# Learning a Binding Surface One Mutation at a Time

The target is a four helix bundle protein from Bacteria.

Target sequence: MGYRSFEELEVYKAAREFRKKIYQLINKLPPEEKYSLDGQMRRAALSLTNNIGEGHGRYHYQENIQFCRISRGSLMELIDDLNVCIDEEYFSENYLEKLKEEGYTVNKILNGYIAYLEKRKNQHNKSTKST

Starting binder, a minibinder: DDENEWRIILIQPIDEEDEDTYDIAFINIKTNTVLIVDFNGEYVEKVIEKIEELELSELDSDELIEEMKEILGDDMTIEEIDFDEDF

The predicted pose of the binder on its target:
Amino acid sequence: MGYRSFEELEVYKAAREFRKKIYQLINKLPPEEKYSLDGQMRRAALSLTNNIGEGHGRYHYQENIQFCRISRGSLMELIDDLNVCIDEEYFSENYLEKLKEEGYTVNKILNGYIAYLEKRKNQHNKSTKST
Amino acid sequence: DDENEWRIILIQPIDEEDEDTYDIAFINIKTNTVLIVDFNGEYVEKVIEKIEELELSELDSDELIEEMKEILGDDMTIEEIDFDEDF
Repeated sequence: MGYRSFEELEVYKAAREFRKKIYQLINKLPPEEKYSLDGQMRRAALSLTNNIGEGHGRYHYQENIQFCRISRGSLMELIDDLNVCIDEEYFSENYLEKLKEEGYTVNKILNGYIAYLEKRKNQHNKSTKST
Repeated sequence: DDENEWRIILIQPIDEEDEDTYDIAFINIKTNTVLIVDFNGEYVEKVIEKIEELELSELDSDELIEEMKEILGDDMTIEEIDFDEDF
């Protein structure tokens, strides 16, 4: 049994592992992208995990959900950045497609977490259990 | 295709200041199903032990619910949320 800091959340763990792989990819981008795709992907990768953590630090479910939605937007941005990498042929297509699959898996976990928060928000607003 | 892949989203008290009631939430990333089980906190150790024994990804939703029911009996509340790919 563990008490949940945001670091213990499955969504955070999955997002963090994805961010690590994005950073490994960024470090191998061609020099032409140093101030373009590189910068965009770094900001989105940090936003992905930072917003999960910031949302978890809020007292209200609605605020947490809003930050999780921002994180989801950054995740979709990263997935499309991988499409750019595919189109520009920066890495093998097989490698990039597998990385996109991992991004979509993070997205599913994030959607599950948001669904949980929405349910708890609605139960909290009722102030009594509705069993 | 007909695969299940359950992840445990969280296990925690519903209220940080009140450990009388716990949540466990599961996500099936193959079916896009969330199961939320609220239970009396006295059972938290038994729930953890059960989950460690189970091969979660061999179970569908009904089977996972049945496993939780074996431990918790009528002392649980279950919510199931199915969501499509566009949530």

Every structure and every binding outcome here is computed, with a model scoring each interface; nothing was measured, and whether any of these designs really binds is unknown. Each design is compared with the running best, which at first is the starting binder.

## I81P

Would the I81P design hurt the binder's grip on the target? No, binding is predicted to hold steady, so the starting binder remains the running best.

Residue 81 is in the binder's strand 4. Ile81 only grazes the target's Ala115 and Lys119, while Pro81 rests against Lys119. Nearby, the binder's Glu79 trades its salt bridge with the target's Lys119 for one with Arg120. One nonpolar side chain replaces another at the edge of the contact, which may be why little changes.

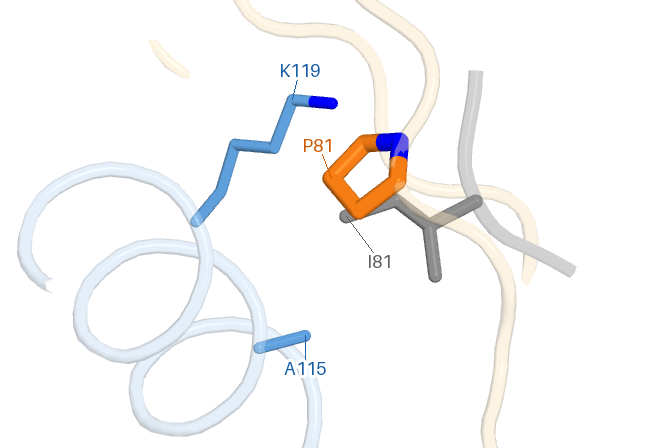
The I81P mutation beside the target's Ala115 and Lys119, with the old side chain in gray, the new one in orange and the target's residues in blue. These views use one predicted model apiece and draw its polar contacts as dashes; the discussion ignores those that don't recur across predictions.

## I29W

Does I29W do anything to binding at all? Yes, it is predicted to weaken it, and the running best is unchanged.

Residue 29 lies in a binder loop. Ile29 sits against the target's Lys108 and hydrogen-bonds to it through its own backbone. Trp29 loses that bond but spreads over Thr105 as well as Lys108. The binder's Ile9 also loses its contact with Gly112, although Ile27 now reaches Ile109. The likely problem is size: a large aromatic ring may be hard to fit here.

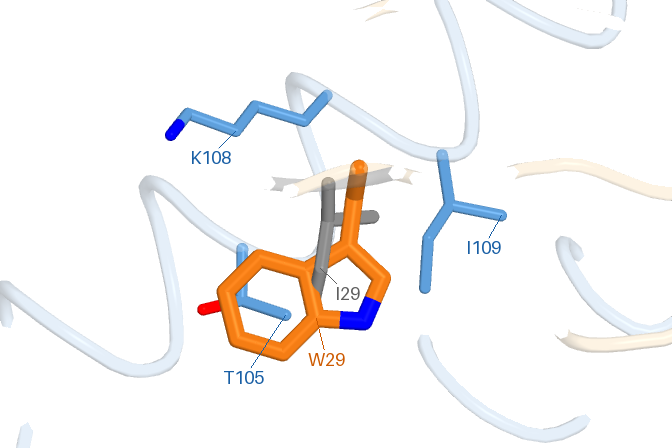
The I29W mutation with the target's Thr105, Lys108 and Ile109.

## I11R + I14R + E79L

Is binding gained or reduced with I11R + I14R + E79L? Neither; the prediction is about level, and the starting binder is kept.

Ile11, in strand 1, has a backbone hydrogen bond to the target's Arg4; Arg11 lies against Tyr116 instead. Ile14, in the loop that follows, hardly meets the target, whereas Arg14 rests on Tyr59 and its side chain hydrogen-bonds to the backbone of His56. In strand 4, Leu79 still touches Lys119 but cannot keep the salt bridge that Glu79 made.

The whole binder shifts too, and its Arg7 and Ile9 lose their bonds to the target's Glu10. The new arginine contacts may roughly pay for these losses, though three mutations at once cannot be separated.

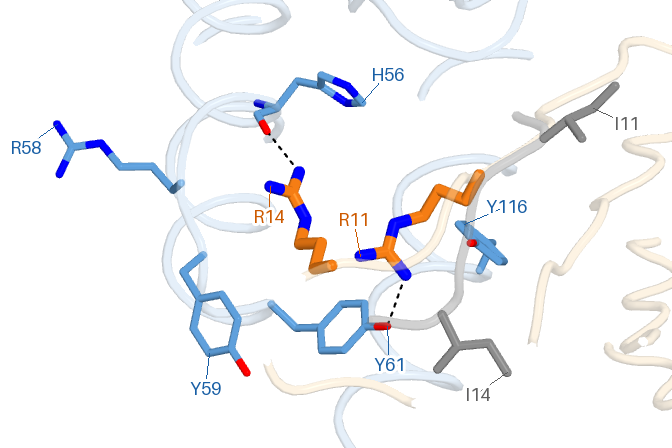
The I11R and I14R mutations near the target's His56, Arg58, Tyr59, Tyr61 and Tyr116, with the old binder laid onto the new pose.

## E45D + E55N

Had E45D + E55N been chosen, would the binder have held onto the target more firmly? No, about as firmly as before, by the model's estimate. Neither mutation is carried forward.

Residue 45 is in the binder's helix 1 and residue 55 in a loop, and neither touches the target steadily before or after. Elsewhere, the binder's Arg7 leaves the target's Glu10, losing a salt bridge, and settles against Ile109. Ile8 moves onto Glu10, and Ile27 onto Ile109. A level result is plausible for two side chains that lie away from the contact surface.

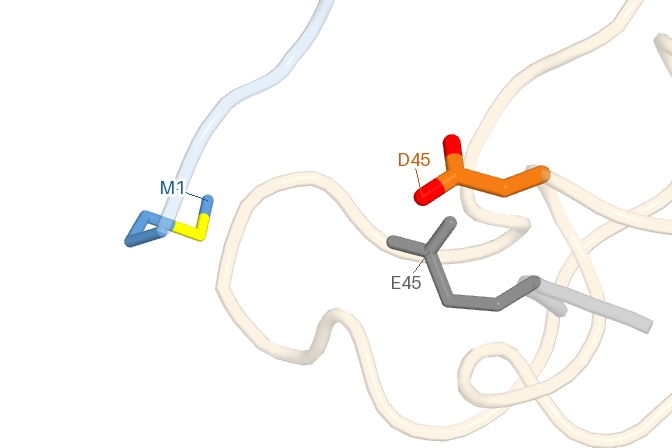
The E45D mutation, with the target's Met1 the nearest residue drawn.

## L10Y + V44F

How would L10Y + V44F change the interaction with the target? It is expected to weaken it, so the starting binder stays in place.

In strand 1, the binder's Leu10 nestles against the target's Leu9, Tyr113 and Tyr116. Tyr10 keeps Leu9 but swaps the two tyrosines for Tyr3 and His56. Residue 44, in helix 1, makes no steady contact with the target either way. The binder's Ile9 also exchanges Gly112 for Tyr116. Losing leucine's nonpolar contact with the two tyrosines may be costly, but V44F came along too, so the blame cannot be assigned.

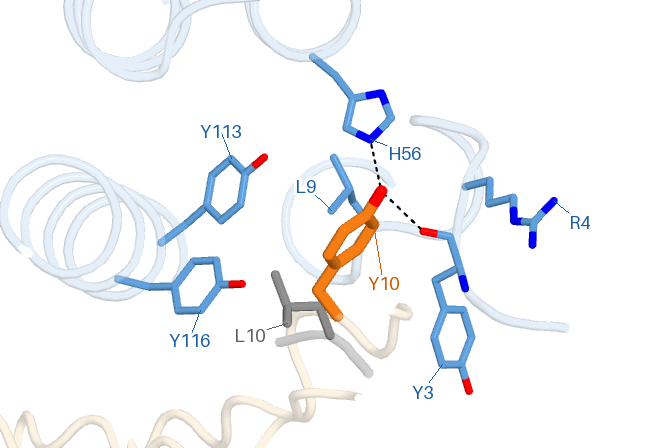
The L10Y mutation among the target's Tyr3, Arg4, Leu9, His56, Tyr113 and Tyr116.

## I14L + E45D + F83Y

Is the I14L + E45D + F83Y design worse at binding than the running best? No, it is predicted to be better, and it becomes the new running best with all three mutations.

The clearest new contact is in strand 4. Phe83 lies against the target's Asn111 and Gly112; Tyr83 keeps both, adds Ala115, and uses its side chain to hydrogen-bond to the backbone of Lys108. Leu14 now rests on Arg120, which Ile14 only brushed, while residue 45 still has no steady target contact.

Some contacts go: Ile9 leaves Gly112, Leu10 leaves Tyr113, and Ile29 gives up its backbone bond to Lys108. Tyrosine keeps phenylalanine's aromatic ring and adds a polar hydroxyl, which may help here, but no design tests F83Y alone.

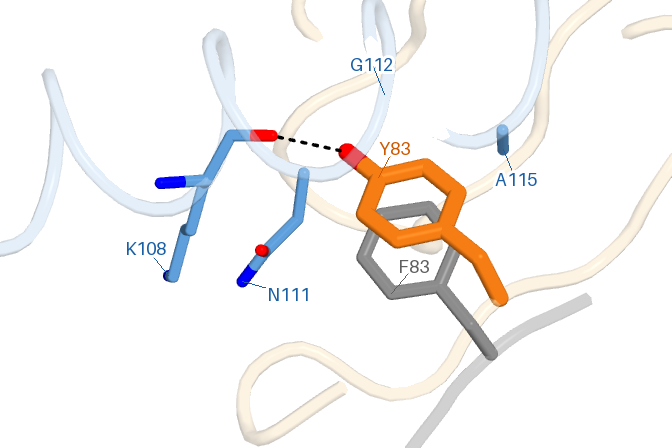
The F83Y mutation with the target's Lys108, Asn111, Gly112 and Ala115.

## I9L

Would I9L, added to that design, hurt the binder's grip on the target? No, it is predicted to improve it, and Leu9 joins the running best.

Residue 9 is in the middle of the binder's strand 1. Both Ile9 and Leu9 share a backbone-to-backbone hydrogen bond with the target's Glu10 and sit against Tyr113. The only other change is that the binder's Arg7 now also touches Ile109. This mutation stands alone, so the credit is its own, but the contacts hardly explain it; leucine's different shape may simply suit the site better.

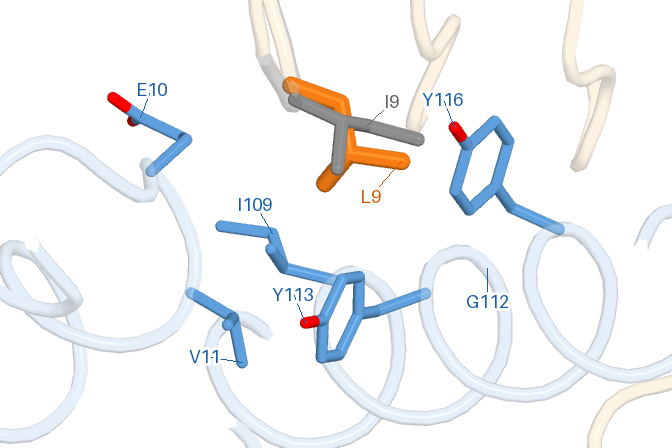
The I9L mutation near the target's Glu10, Val11, Ile109, Gly112, Tyr113 and Tyr116.

## I29T + E79D

Does I29T + E79D do anything to binding at all? Not really; it is predicted to be neutral, and neither mutation is kept.

Thr29 still lies against the target's Lys108 and regains the backbone hydrogen bond to it. In strand 4, Asp79 keeps the salt bridge with Lys119, rests against that lysine, and adds a hydrogen bond to Gln123. Aspartate carries the same negative charge as glutamate, which may be why the exchange is tolerated. The extra bonds bring no predicted gain.

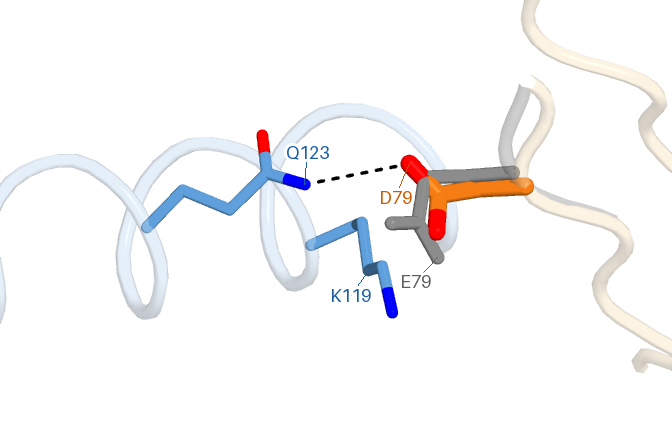
The E79D mutation with the target's Lys119 and Gln123.

## I29T + F87Q

Is binding gained or reduced with I29T + F87Q? Neither; the modelled binding is about unchanged, and the running best stands.

Thr29 behaves as it did in the previous design. At the binder's far end, Phe87 lies against the target's Met76, while Gln87 gives up that contact and hydrogen-bonds through its backbone to Arg72. One nonpolar contact lost and one polar contact gained may roughly cancel.

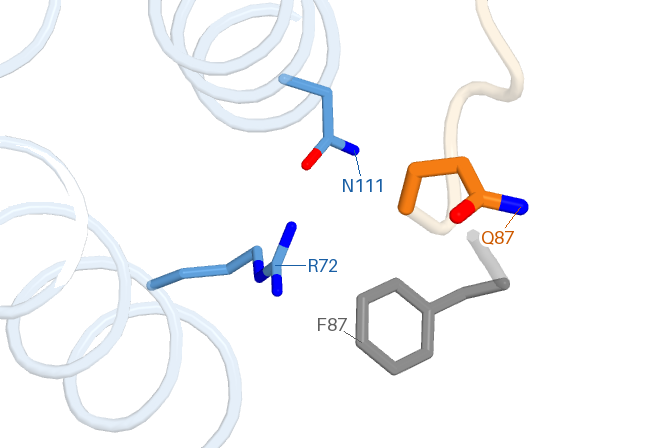
The F87Q mutation near the target's Arg72 and Asn111, with the old binder laid onto the new pose.

## R7K + I29T + V44I

Had R7K + I29T + V44I been chosen, would the binder have held onto the target more firmly? No, far less firmly, according to the prediction. The running best does not change.

In strand 1, Arg7 forms a salt bridge with the target's Glu10 and also touches Ile109. Lys7 keeps only Ile109. The disturbance spreads: the binder's Leu9 loses its backbone bond with Glu10, and Leu10 leaves the target's Leu9 and Tyr116 for Tyr3. Thr29 touches Lys108 and Ile109, and residue 44 remains out of steady contact.

Because I29T sits in two designs predicted to be neutral, R7K is the likelier suspect, though not a proven one. Lysine is also positive, so charge alone does not explain the drop.

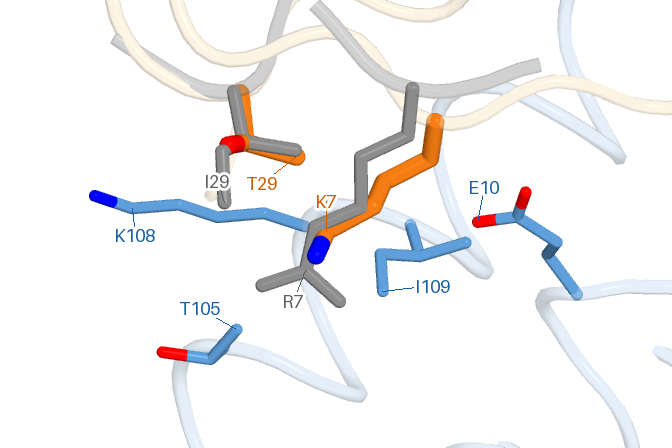
The R7K and I29T mutations with the target's Glu10, Thr105, Lys108 and Ile109.

## D38P + E85N

How would D38P + E85N change the interaction with the target? It is predicted to strengthen it, and both mutations enter the running best.

Asp38, in strand 3, has a salt bridge with the target's Arg120; Pro38 merely skims that residue. The binder's Glu79 takes over, pairing with Arg120 instead of Lys119 and hydrogen-bonding to Gln123. In the loop after strand 4, Glu85 makes a salt bridge with Lys108. Asn85 loses it but still lies against Lys108 and gains a hydrogen bond to Asn111.

The polar Asn85 may suit its polar neighbor Asn111, but the two mutations arrived together, so neither earns the credit alone.

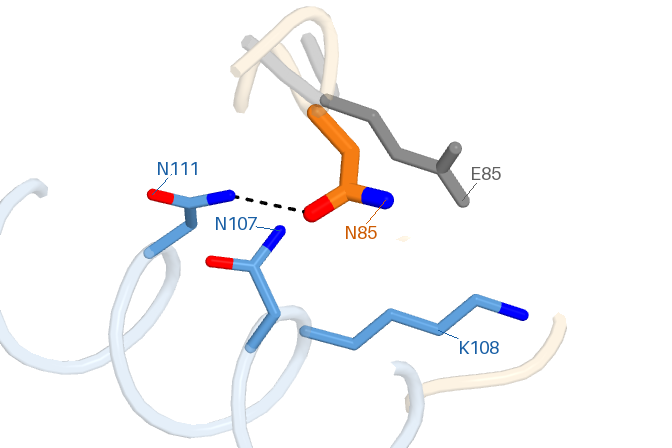
The E85N mutation with the target's Asn107, Lys108 and Asn111.

## I29F + N32L + D84M

Is the I29F + N32L + D84M design worse at binding than the running best? Yes, it is predicted to be worse, and it is set aside.

Phe29 keeps the target's Lys108 and Ile109 and adds Thr105. Leu32, in strand 3, rests against Lys108, which Asn32 only skirted. Met84, in a loop, stays at the fringe of Asn111, just as Asp84 did. Asn85 even gains a hydrogen bond to Asn107.

More contacts, then, yet a weaker prediction: the contacts do not explain it. A bulky aromatic at position 29 is one possible cause, in keeping with I29W.

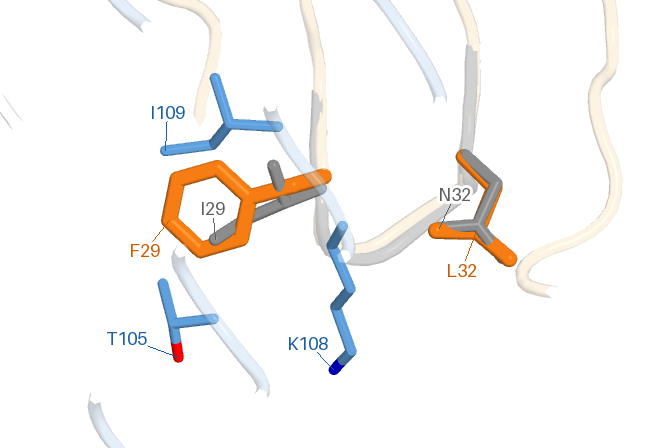
The I29F and N32L mutations around the target's Thr105, Lys108 and Ile109.

## I48F

Would I48F hurt the binder's grip on the target? No, binding should hold steady by prediction, and Ile48 is retained.

Residue 48, in helix 1, lies against the target's Tyr3 as either isoleucine or phenylalanine. The binder's Pro13 joins it on Tyr3, while Ile29 leaves Ile109 and regains its backbone bond to Lys108. Both side chains are nonpolar, which probably explains why either is accepted beside this tyrosine.

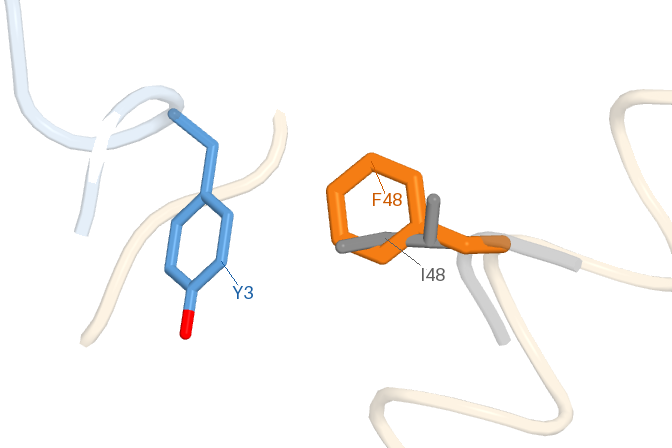
The I48F mutation beside the target's Tyr3.

## E70K

Does E70K do anything to binding at all? Not really; the predicted effect is neutral, and Glu70 stays.

Residue 70 is in the binder's helix 2, and neither side chain has a steady contact with the target. The mutation reverses a charge, but it probably lies too far from the target for that to matter much.

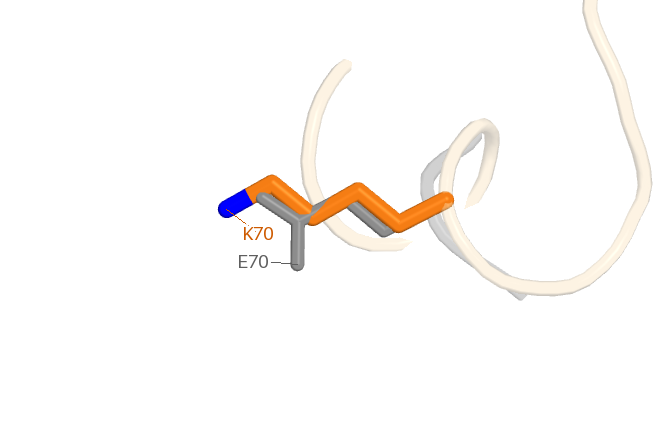
The E70K mutation, with no target residue close enough to be drawn.

## I8P + L10M + V34H

Is binding gained or reduced with I8P + L10M + V34H? Reduced, and by a large margin in the prediction. The running best is kept.

In strand 1, Pro8 skims the target's Glu10 much as Ile8 did. Met10 holds on to Tyr113 and Tyr116 but loses the target's Leu9. In strand 3, His34 still lies against Gly112, as Val34 did. Around them, Arg7 no longer rests against Glu10, Ile27 leaves Ile109, and Ile29 exchanges its side-chain contact with Lys108 for a backbone bond.

Proline lacks the backbone hydrogen that strands often use for bonding, so I8P may disturb strand 1. That remains a guess, since the three mutations are not separated.

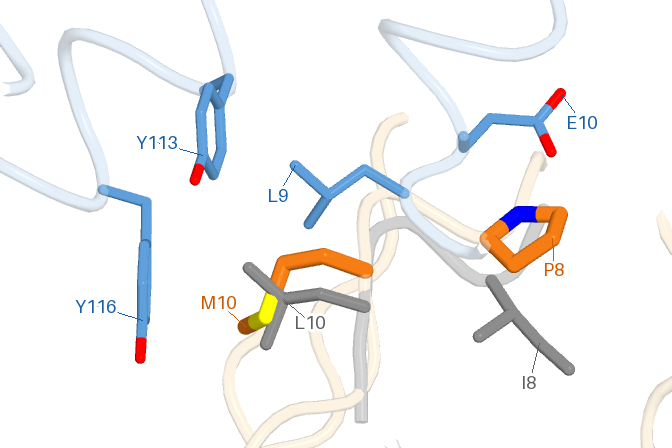
The I8P and L10M mutations near the target's Leu9, Glu10, Tyr113 and Tyr116.

## L14K

Had L14K been chosen, would the binder have held onto the target more firmly? No, about as firmly as before, the model suggests, so Leu14 stays.

Both residues hydrogen-bond to the target's Tyr61 through their backbone. Lys14 also lies along Arg120, bringing two positive charges close together, and the binder's Ile29 loses Ile109. The added contact may offset the repulsion.

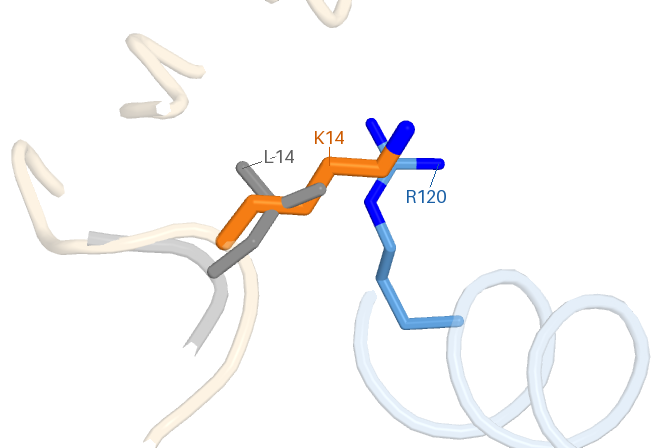
The L14K mutation beside the target's Arg120.

## The best design

The overall best is the design that added D38P + E85N. It carries I9L, I14L, D38P, E45D, F83Y and E85N, and is predicted to bind far better than the starting binder.

Best binder sequence: DDENEWRILLIQPLDEEDEDTYDIAFINIKTNTVLIVPFNGEYVDKVIEKIEELELSELDSDELIEEMKEILGDDMTIEEIDYDNDF

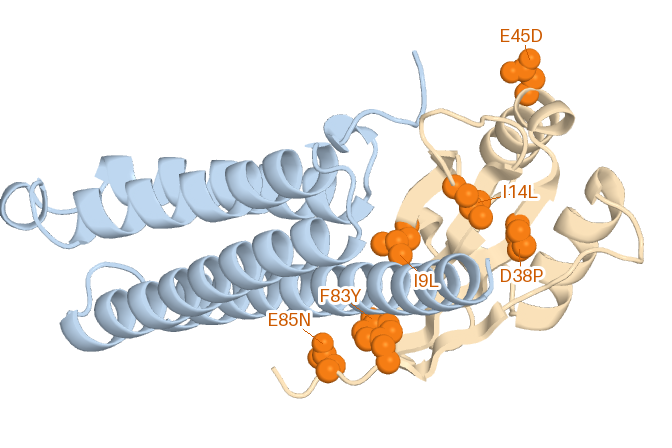
The whole complex of the best design, with the target in pale blue, the binder in pale orange, and the side chains that differ from the start as orange spheres.

## What this target wants from a binder

The predictions favor a nonpolar strand 1 against the target's Leu9, Tyr113 and Tyr116. Leucine at position 9 has the firmest support, because it was tested alone. Leucine at 10 is the sensible default: tyrosine and methionine there both appeared in weaker designs, though always with other mutations. Keep Arg7 facing the target's Glu10, since the one design with lysine there fell far, again in company.

Around the target's Lys108 and Asn111, the predictions favor an aromatic side chain with a polar group at position 83 and a small polar one at 85. Tyr83 and Asn85 both came in with improved designs, but neither was isolated. At position 29, isoleucine or threonine serves; avoid large aromatics, as tryptophan weakened the prediction alone and phenylalanine did so in a group.

An acidic residue at 79 suits the target's Lys119 and Arg120, and either glutamate or aspartate is accepted. Asp23 also meets Arg120 and Tyr116 in the best design, but it was never varied. Position 14 is forgiving: leucine and lysine are predicted to be equivalent there, and arginine was tolerated in a mixed design.

Be wary of proline in strand 1, although positions 81 and 38 show that a strand proline is not always harmful. Expect little from residues far from the target, such as 70. Above all, do not simply count contacts: some designs gained them and were still predicted to bind less well.